Side-chain changes in a nanobody modelled against TsaE

The nanobody covered a surface of TsaE formed by a strand near the N terminus, the helix that follows it, and the C-terminal helix with its tail. TsaE is a tRNA threonylcarbamoyladenosine biosynthesis protein, here from Pseudomonadota. All structures and binding outcomes described here came from computation, and none was measured.

Target sequence: MSESLTINTNNLSDFKHTVELIATACSASVRIIFLSGELGAGKTEFARSWLRQRGIQGQIKSPSFSMVESYLDHDGQAIHHMDLYRINAVSEIRCLGLEDYIDDQLIIEWANKGIAELITCDLSITITPRGSDGRTLHLESKNNAVIEEIRNTLHHRSA

Starting nanobody (VHH): EVQLQASGGGLVQAGGSLRLSCAASRSIESFYAMGWYRQAPGKQRELVASILRLGSTVYPDSVKGRFAISRDNAENTVYLQMNSLKPEDTAVYYCNTVDDDDNQFWGQGTQVTVSS

Here is the predicted structure of the unmutated complex.
């Protein structure tokens, strides 16, 4: 049985800080992350804040044209940021060479394009607008410990 | 030391509403996080709402859309509005705060009983 968590943020600064806490709570076993939401909901900003938390410095490029942008965190572990917005069929996802990425960390925007037929996520995050400047993040995981650790880190800051 | 005074519990029929209050003995702006936990007989204590210093709020899905946490910095008080109450919400509710050093402070419990 999966657990879930709802987080309401009031503005961009609050959103970025919240994403950094979520990333802090997630161990290396949280590898595959699905990001869902309408265009402009905050999926790319979520990915940027996550990458910053992992120690990525410098320019973080949107993968909208390249479909995949890859980084090494401060420990030398690979993180791949994918954007499937332009994908029209699951066969196109297979053509990206998914097997080259599956053992690393993956942050995937627009996962509703069929990637769930190929891989299972460890954490799913749906981002929706809330008022004029805020966002609601709805977090789901089949591993209850993931949600529990995020909840504890948000309220206590230490895990 | 920080003292937290919780109030507002009681008996209510299913579908009803209650508002819990938690008054703090010092400025609530000094805390990183404030929240409400509940514990039903035979169950572990669970967080049902949290508000962070910057204003983000956190809820488990079991209370999503029914519970709302808020605060009044001038009154040093945190509130939990509980709507559409269900018998499974029956529990002792505890106010909790966390400071910047991760020290936790707890209020006494207030009983909420929801009859069907």
């Amino acid at each position: 049985m999966s657990e879930s968590l709802t987080i309401n943020t009031n503005n961009l600064s609050d959103f970025k800080h919240t994403v950094e806490l979520i990333a802090t709570a997630c161990s290396a076993s949280v590898r595959i992350i699905f990001l869902s939401g309408e265009l402009g909901a905050g999926k790319t900003e979520f990915a940027r804040s996550w990458l910053r938390q992992r120690g990525i410095q410098g320019q973080i490029k949107s993968p909208s044209f390249s479909m995949v942008e890859s980084y090494l965190d401060h420990d030398g572990q690979a993180i791949h940021h994918m954007d499937l917005y332009r994908i029209n069929a699951v066969s196109e996802i297979r053509c990206l060479g998914l097997e080259d990425y599956i053992d690393d960390q993956l942050i995937i925007e627009w996962a509703n394009k069929g990637i769930a037929e190929l891989i299972t996520c460890d954490l799913s995050i749906t981002i929706t607008p809330r008022g004029s400047d805020g966002r609601t993040l709805h977090l789901e995981s089949k591993n209850n410990a993931v949600i529990e650790e995020i909840r504890n880190t948000l309220h206590h800051r230490s895990a | 030391e920080v003292q937290l005074q919780a109030s507002g519990g009681g008996l209510v029929q299913a579908g009803g509403s209650l508002r819990l209050s938690c008054a703090a003995s010092r400025s609530i702006e000094s805390f990183y996080a404030m929240g409400w936990y509940r514990q039903a007989p035979g169950k572990q204590r669970e967080l049902v709402a949290s508000i962070l210093r910057l204003g983000s709020t956190v809820y488990p899905d079991s209370v999503k859309g029914r519970f709302a946490i808020s605060r009044d910095n001038a009154e040093n008080t945190v509130y939990l509005q509980m709507n559409s109450l269900k018998p499974e919400d029956t529990a002792v509710y505890y106010c909790n705060t966390v400071d910047d050093d991760d020290n936790q402070f707890w209020g006494q419990g207030t009983q909420v009983t929801v009859s069907s």

Residues are numbered sequentially along each chain, without an antibody numbering scheme. In the starting model, binder CDR2 residues T57 and Y59 paired backbone to backbone with target N8 and T6. Target H155 was surrounded by binder Y32, A33, Y37, L47, S50, N96 and V98, while CDR3 ran beside target H156, R157 and S158. Each variant was made from, and compared with, the best design up to that point, called the reference.

1. T57E made the modelled interaction stronger and became the reference. This CDR2 position kept its backbone pairing with target N8, but traded the threonine's side-chain hydrogen bond to N8 for a salt bridge with target R130. The longer, negatively charged glutamate probably helped by reaching that arginine. Binder L52 also came into contact with target L154.

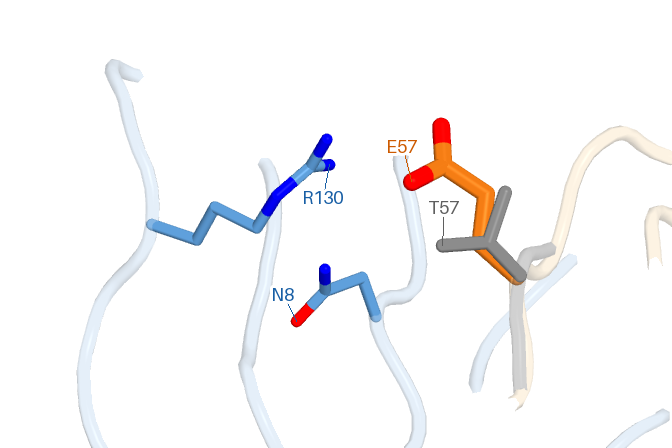
T57E with target N8 and R130; in the close-ups, the old side chain is gray, the new one orange and target residues blue. The close-ups each come from a single predicted structure, whose polar contacts are dashed; the text counts only contacts that most of the models share.

2. E57Q+Y59W was expected to reduce affinity sharply and was not kept. Both CDR2 positions retained their backbone pairing, the tryptophan lay against target T6 and N8, and binder D61 gained a hydrogen bond to target H138. Glutamine, similar in shape to glutamate but neutral, lost the salt bridge to target R130. That loss is a plausible cause, although the tryptophan may have contributed.

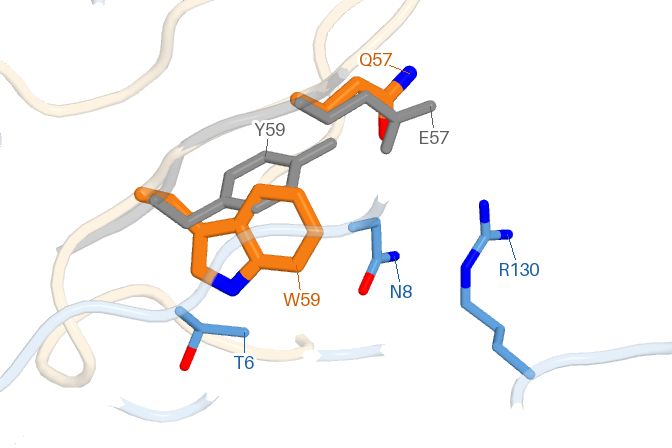
E57Q and Y59W with target T6, N8 and R130.

3. With E57M+Q104S, the modelled interaction became much weaker, and the reference stood. Methionine kept the backbone pairing and rested against target N8, but had no charge to offer R130. In CDR3, the short serine only grazed target H156, against which glutamine had packed. Either loss could have mattered.

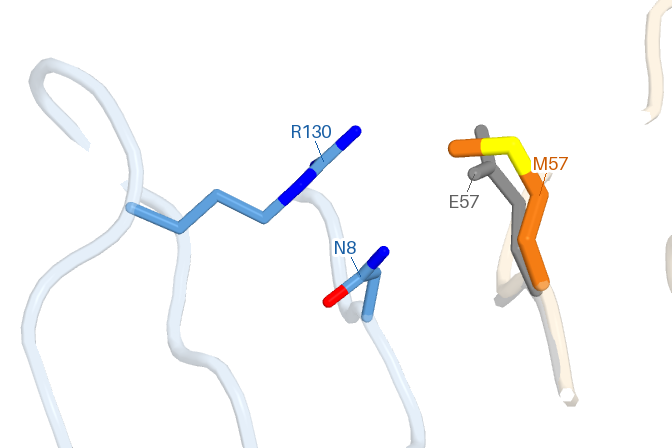
E57M with target N8 and R130.

4. S50Q+L54R brought a large drop in predicted affinity and was discarded. In the reference CDR2, S50 hydrogen-bonded to target H155 and L54 lay against target H17. The variant could not be placed reliably on the target, so its contacts are unknown. Glutamine may have crowded H155, or arginine may have been a poor substitute for a nonpolar contact.

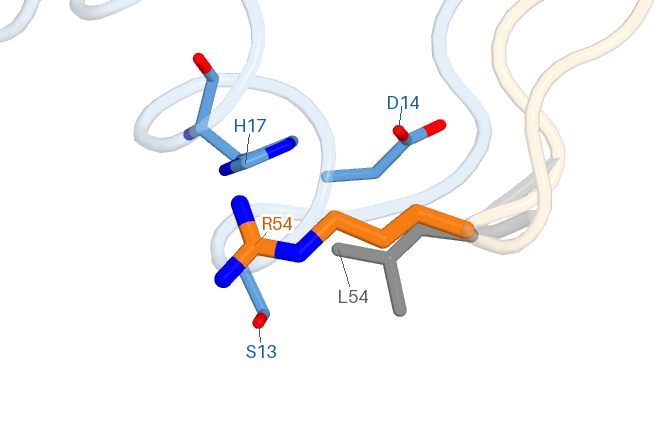
L54R, overlaid on the reference pose, with target S13, D14 and H17.

5. L54T+E57Y weakened the modelled interaction greatly and was set aside. The shorter threonine gave up the contact with target H17 and only brushed N10 and D14. Tyrosine lay against target N8 and R130 and hydrogen-bonded to the arginine, but could not form a salt bridge. Binder L52 lost its contact with target L154 and binder S56 its hydrogen bond to target T18, while binder D61 gained one to target H138. A neutral partner for R130 may have been insufficient, though the changes were not separated.

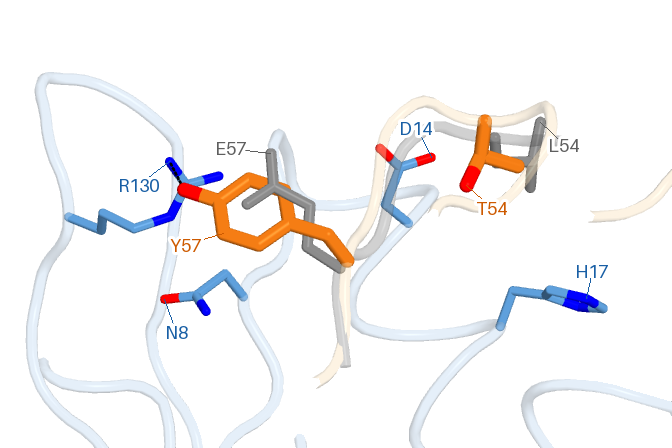
L54T and E57Y with target N8, D14, H17 and R130.

6. G35I left predicted affinity essentially unchanged and was not carried forward. In CDR1, isoleucine made contact with target H155, which glycine had scarcely reached. However, binder Y37 lost its contacts with target H155 and H156, and binder D61 no longer rested against target S4. Binder D102 gained a hydrogen bond to the backbone of target R157, while binder R53 came near the like charge of that arginine. Gains and losses appear to have cancelled.

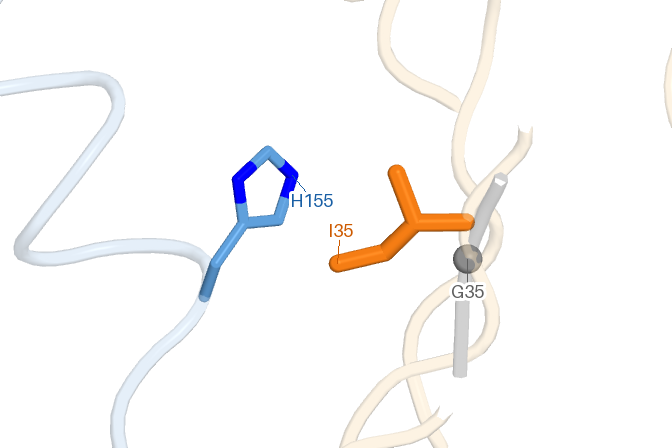
G35I with target H155.

7. For A33W+D102Q, the modelled interaction was far weaker, so the reference was retained. A33 in CDR1 had sat against target H155, and D102 in CDR3 against target H156. No dependable pose emerged for the variant. Tryptophan was probably too large for the enclosed space around H155, but removing a negative charge near the target's tail may also have counted.

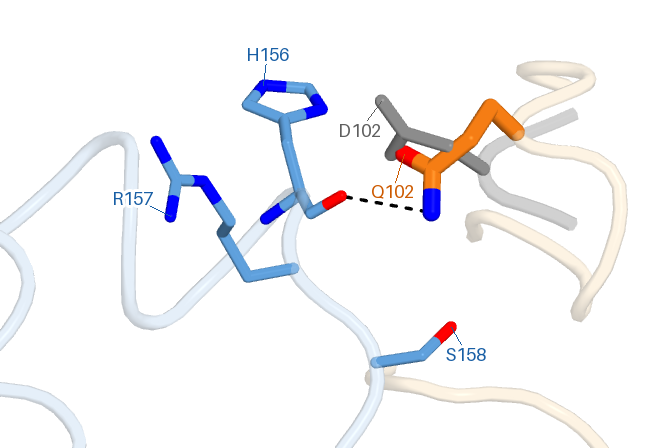
D102Q with target H156, R157 and S158.

8. A33S+Q104E was expected to enhance affinity and became the new reference. Serine preserved alanine's close fit against target H155 and added hydrogen bonding to both its backbone and its side chain. Glutamate likewise stayed against target H156 and now hydrogen-bonded to it. Binder D100 gained a backbone hydrogen bond to target R157, while binder Y37 lost its bond to H156. Both changes supplied polar partners for a histidine with little added bulk, and either could account for the gain.

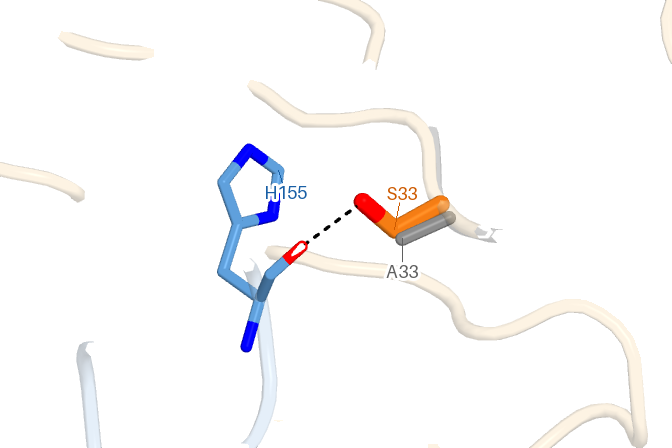
A33S with target H155.

9. S50G alone made the modelled interaction much weaker and was dropped. Serine had touched and hydrogen-bonded to target H155, whereas glycine made no lasting contact with the target. Binder framework residue L47 also lost contact with H155. The small hydroxyl side chain therefore seems important for seating this histidine, although glycine's flexibility may have added to the cost.

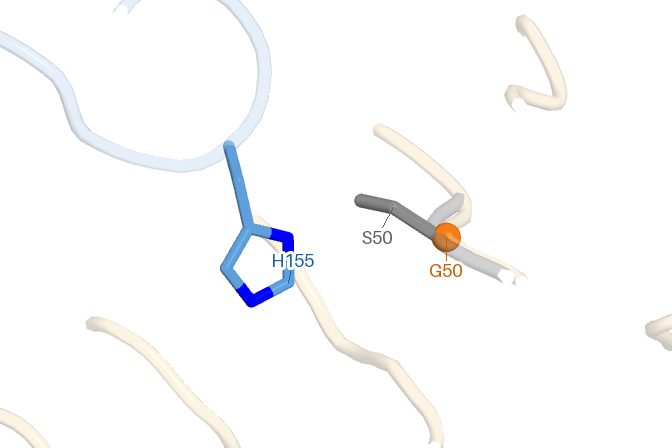
S50G with target H155.

10. Predicted affinity rose with S56A+D102E, which was adopted as the reference. In CDR2, serine's hydrogen bonds to target D14 and T18 gave way to a bond from the alanine backbone to D14. In CDR3, aspartate's hydrogen bond to target S158 was lost, and glutamate only skimmed H156, R157 and S158. These contacts do not explain the improvement, and neither change was tested alone.

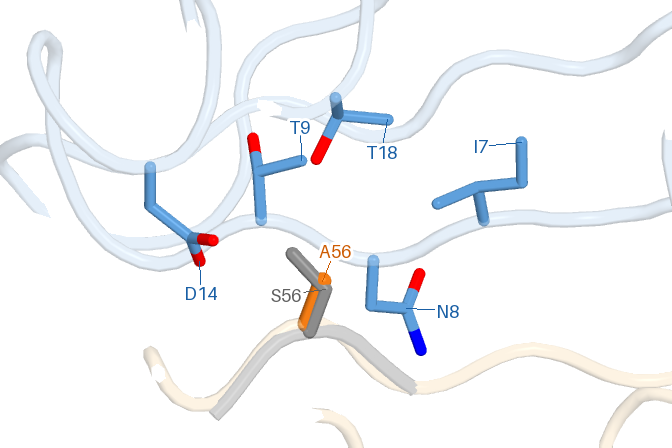
S56A with target I7, N8, T9, D14 and T18.

11. E57L+E104Y was expected to reduce affinity severely and was not retained. It removed both the glutamate that paired with target R130 and the one that hydrogen-bonded to target H156. The variant's position on the target was too uncertain for new contacts to be read. Leucine cannot form a salt bridge, and tyrosine's bulk may have fitted poorly beside H156.

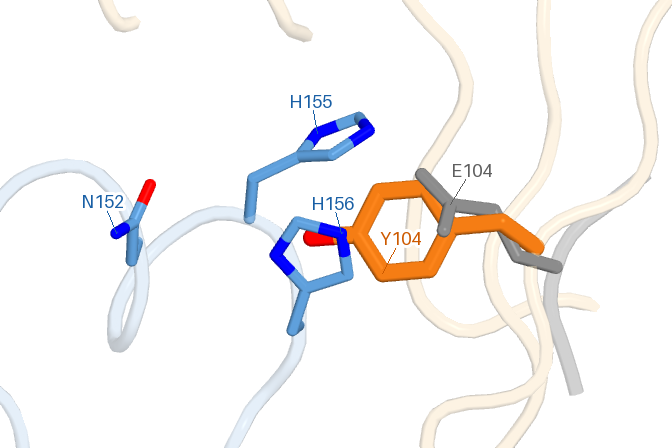
E104Y, overlaid on the reference pose, with target N152, H155 and H156.

12. The modelled interaction became far weaker with V58P+D100P, leaving the reference in place. V58 in CDR2 had nestled among target L5, I7 and L154, and D100 in CDR3 had formed a backbone hydrogen bond and a salt bridge with target R157. No reliable binding arrangement was found. Proline restricts the backbone and lacks an amide hydrogen, so it may have distorted the paired CDR2 strand or CDR3, besides removing the charge at position 100.

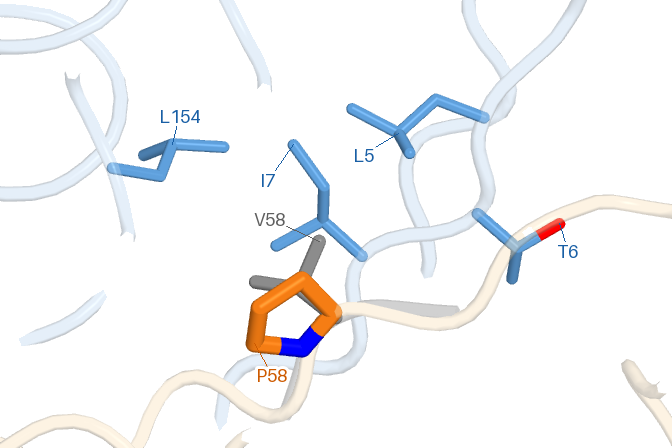
V58P, overlaid on the reference pose, with target L5, T6, I7 and L154.

13. S33G by itself caused a large fall in predicted affinity and was rejected. The serine's packing and hydrogen bonding with target H155 disappeared. Neighbouring binder Y32 also lost its contact with H155 and its hydrogen bond to the backbone of target L154, and a new contact between binder L54 and target D14 did not compensate. Since alanine had been workable here, the cost probably reflected lost packing and a looser CDR1 as well as the missing hydroxyl.

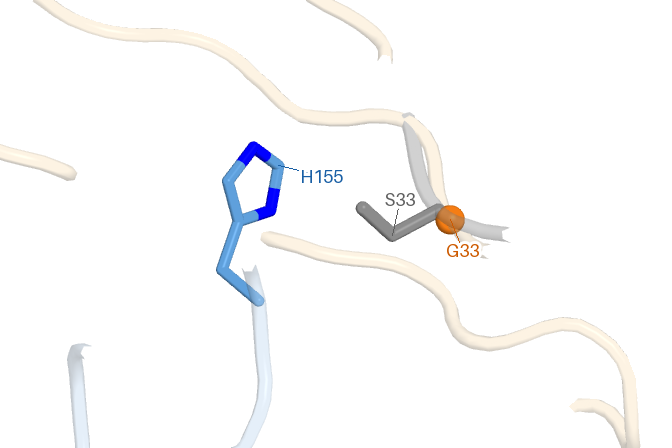
S33G with target H155.

14. Y32W+A56E gave a much weaker modelled interaction and was not taken further. Y32 had hydrogen-bonded to the backbone of target L154 and lain along H155, H156 and R157, while the A56 backbone had bonded to target D14. The variant had no trustworthy pose. Tryptophan may have failed to reproduce the tyrosine's fit, and glutamate may have been repelled by the acidic D14.

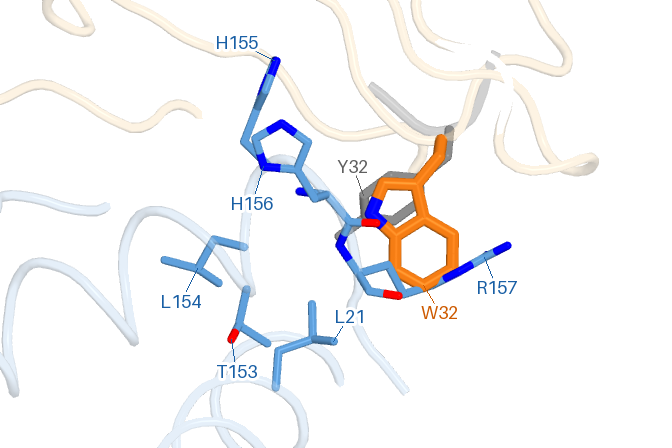
Y32W, overlaid on the reference pose, with target L21, T153, L154, H155, H156 and R157.

15. S50G+Y59W was expected to reduce affinity greatly, and the reference was kept. As in variant 9, binder positions 50 and 47 both lost contact with target H155. Tryptophan maintained the backbone pairing with target T6 but added no contact, and binder D61 no longer rested against target S4. S50G alone had been very costly, so the result showed only that tryptophan did not rescue it.

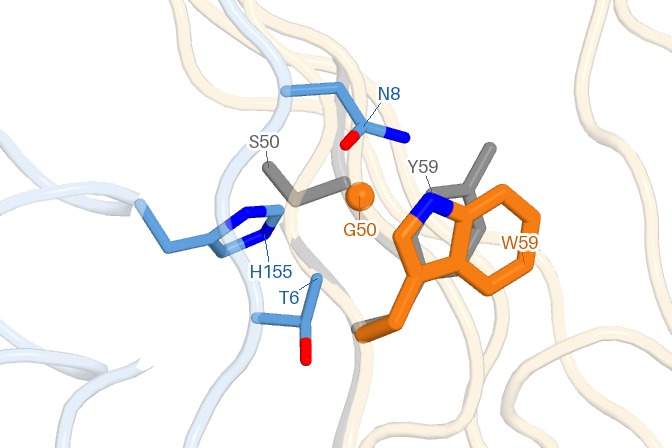
S50G and Y59W with target T6, N8 and H155.

The best design overall was variant 10, which carried A33S+S56A+T57E+D102E+Q104E. Its modelled interaction was far stronger than that of the starting nanobody, and its interface was predicted with confidence.

Final sequence: EVQLQASGGGLVQAGGSLRLSCAASRSIESFYSMGWYRQAPGKQRELVASILRLGAEVYPDSVKGRFAISRDNAENTVYLQMNSLKPEDTAVYYCNTVDDDENEFWGQGTQVTVSS

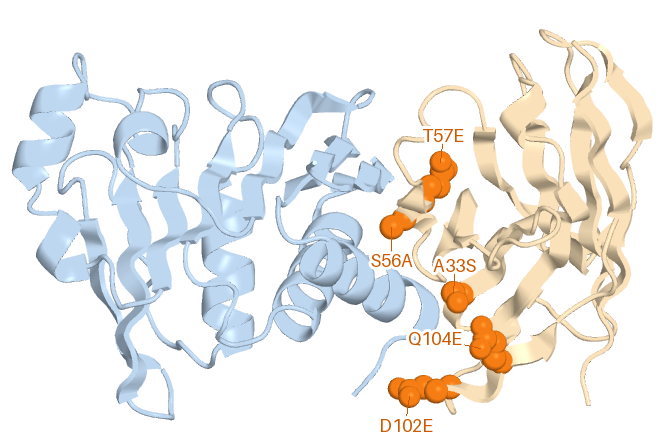
The final complex, with the target pale blue, the binder pale orange and side chains that differ from the start as orange spheres.

On this target, the predictions favored a close, partly polar enclosure for H155. Small hydroxyl side chains at binder positions 33 and 50 lined it, together with Y32, Y37, L47, N96 and V98. Along the target's N-terminal strand, they favored backbone pairing through binder positions 57 and 59, with nonpolar V58 between them and glutamate at 57 to meet target R130. The best design also placed acidic binder residues D100 and E104 against target R157 and H156, and binder leucines 52 and 54 against target L154 and H17. Alanine at 56 and glutamate at 102 were favored as a pair, for no evident structural reason.

The clearest changes to avoid were glycine at binder positions 33 and 50, each of which greatly reduced predicted affinity alone. Extra bulk at 35 brought no net benefit. The predictions also disfavored neutral replacements for E57, large side chains at 33 or 50, tryptophan at 32, replacement of L54, glutamate at 56 and proline at 58 or 100, although each of these was seen only alongside another change.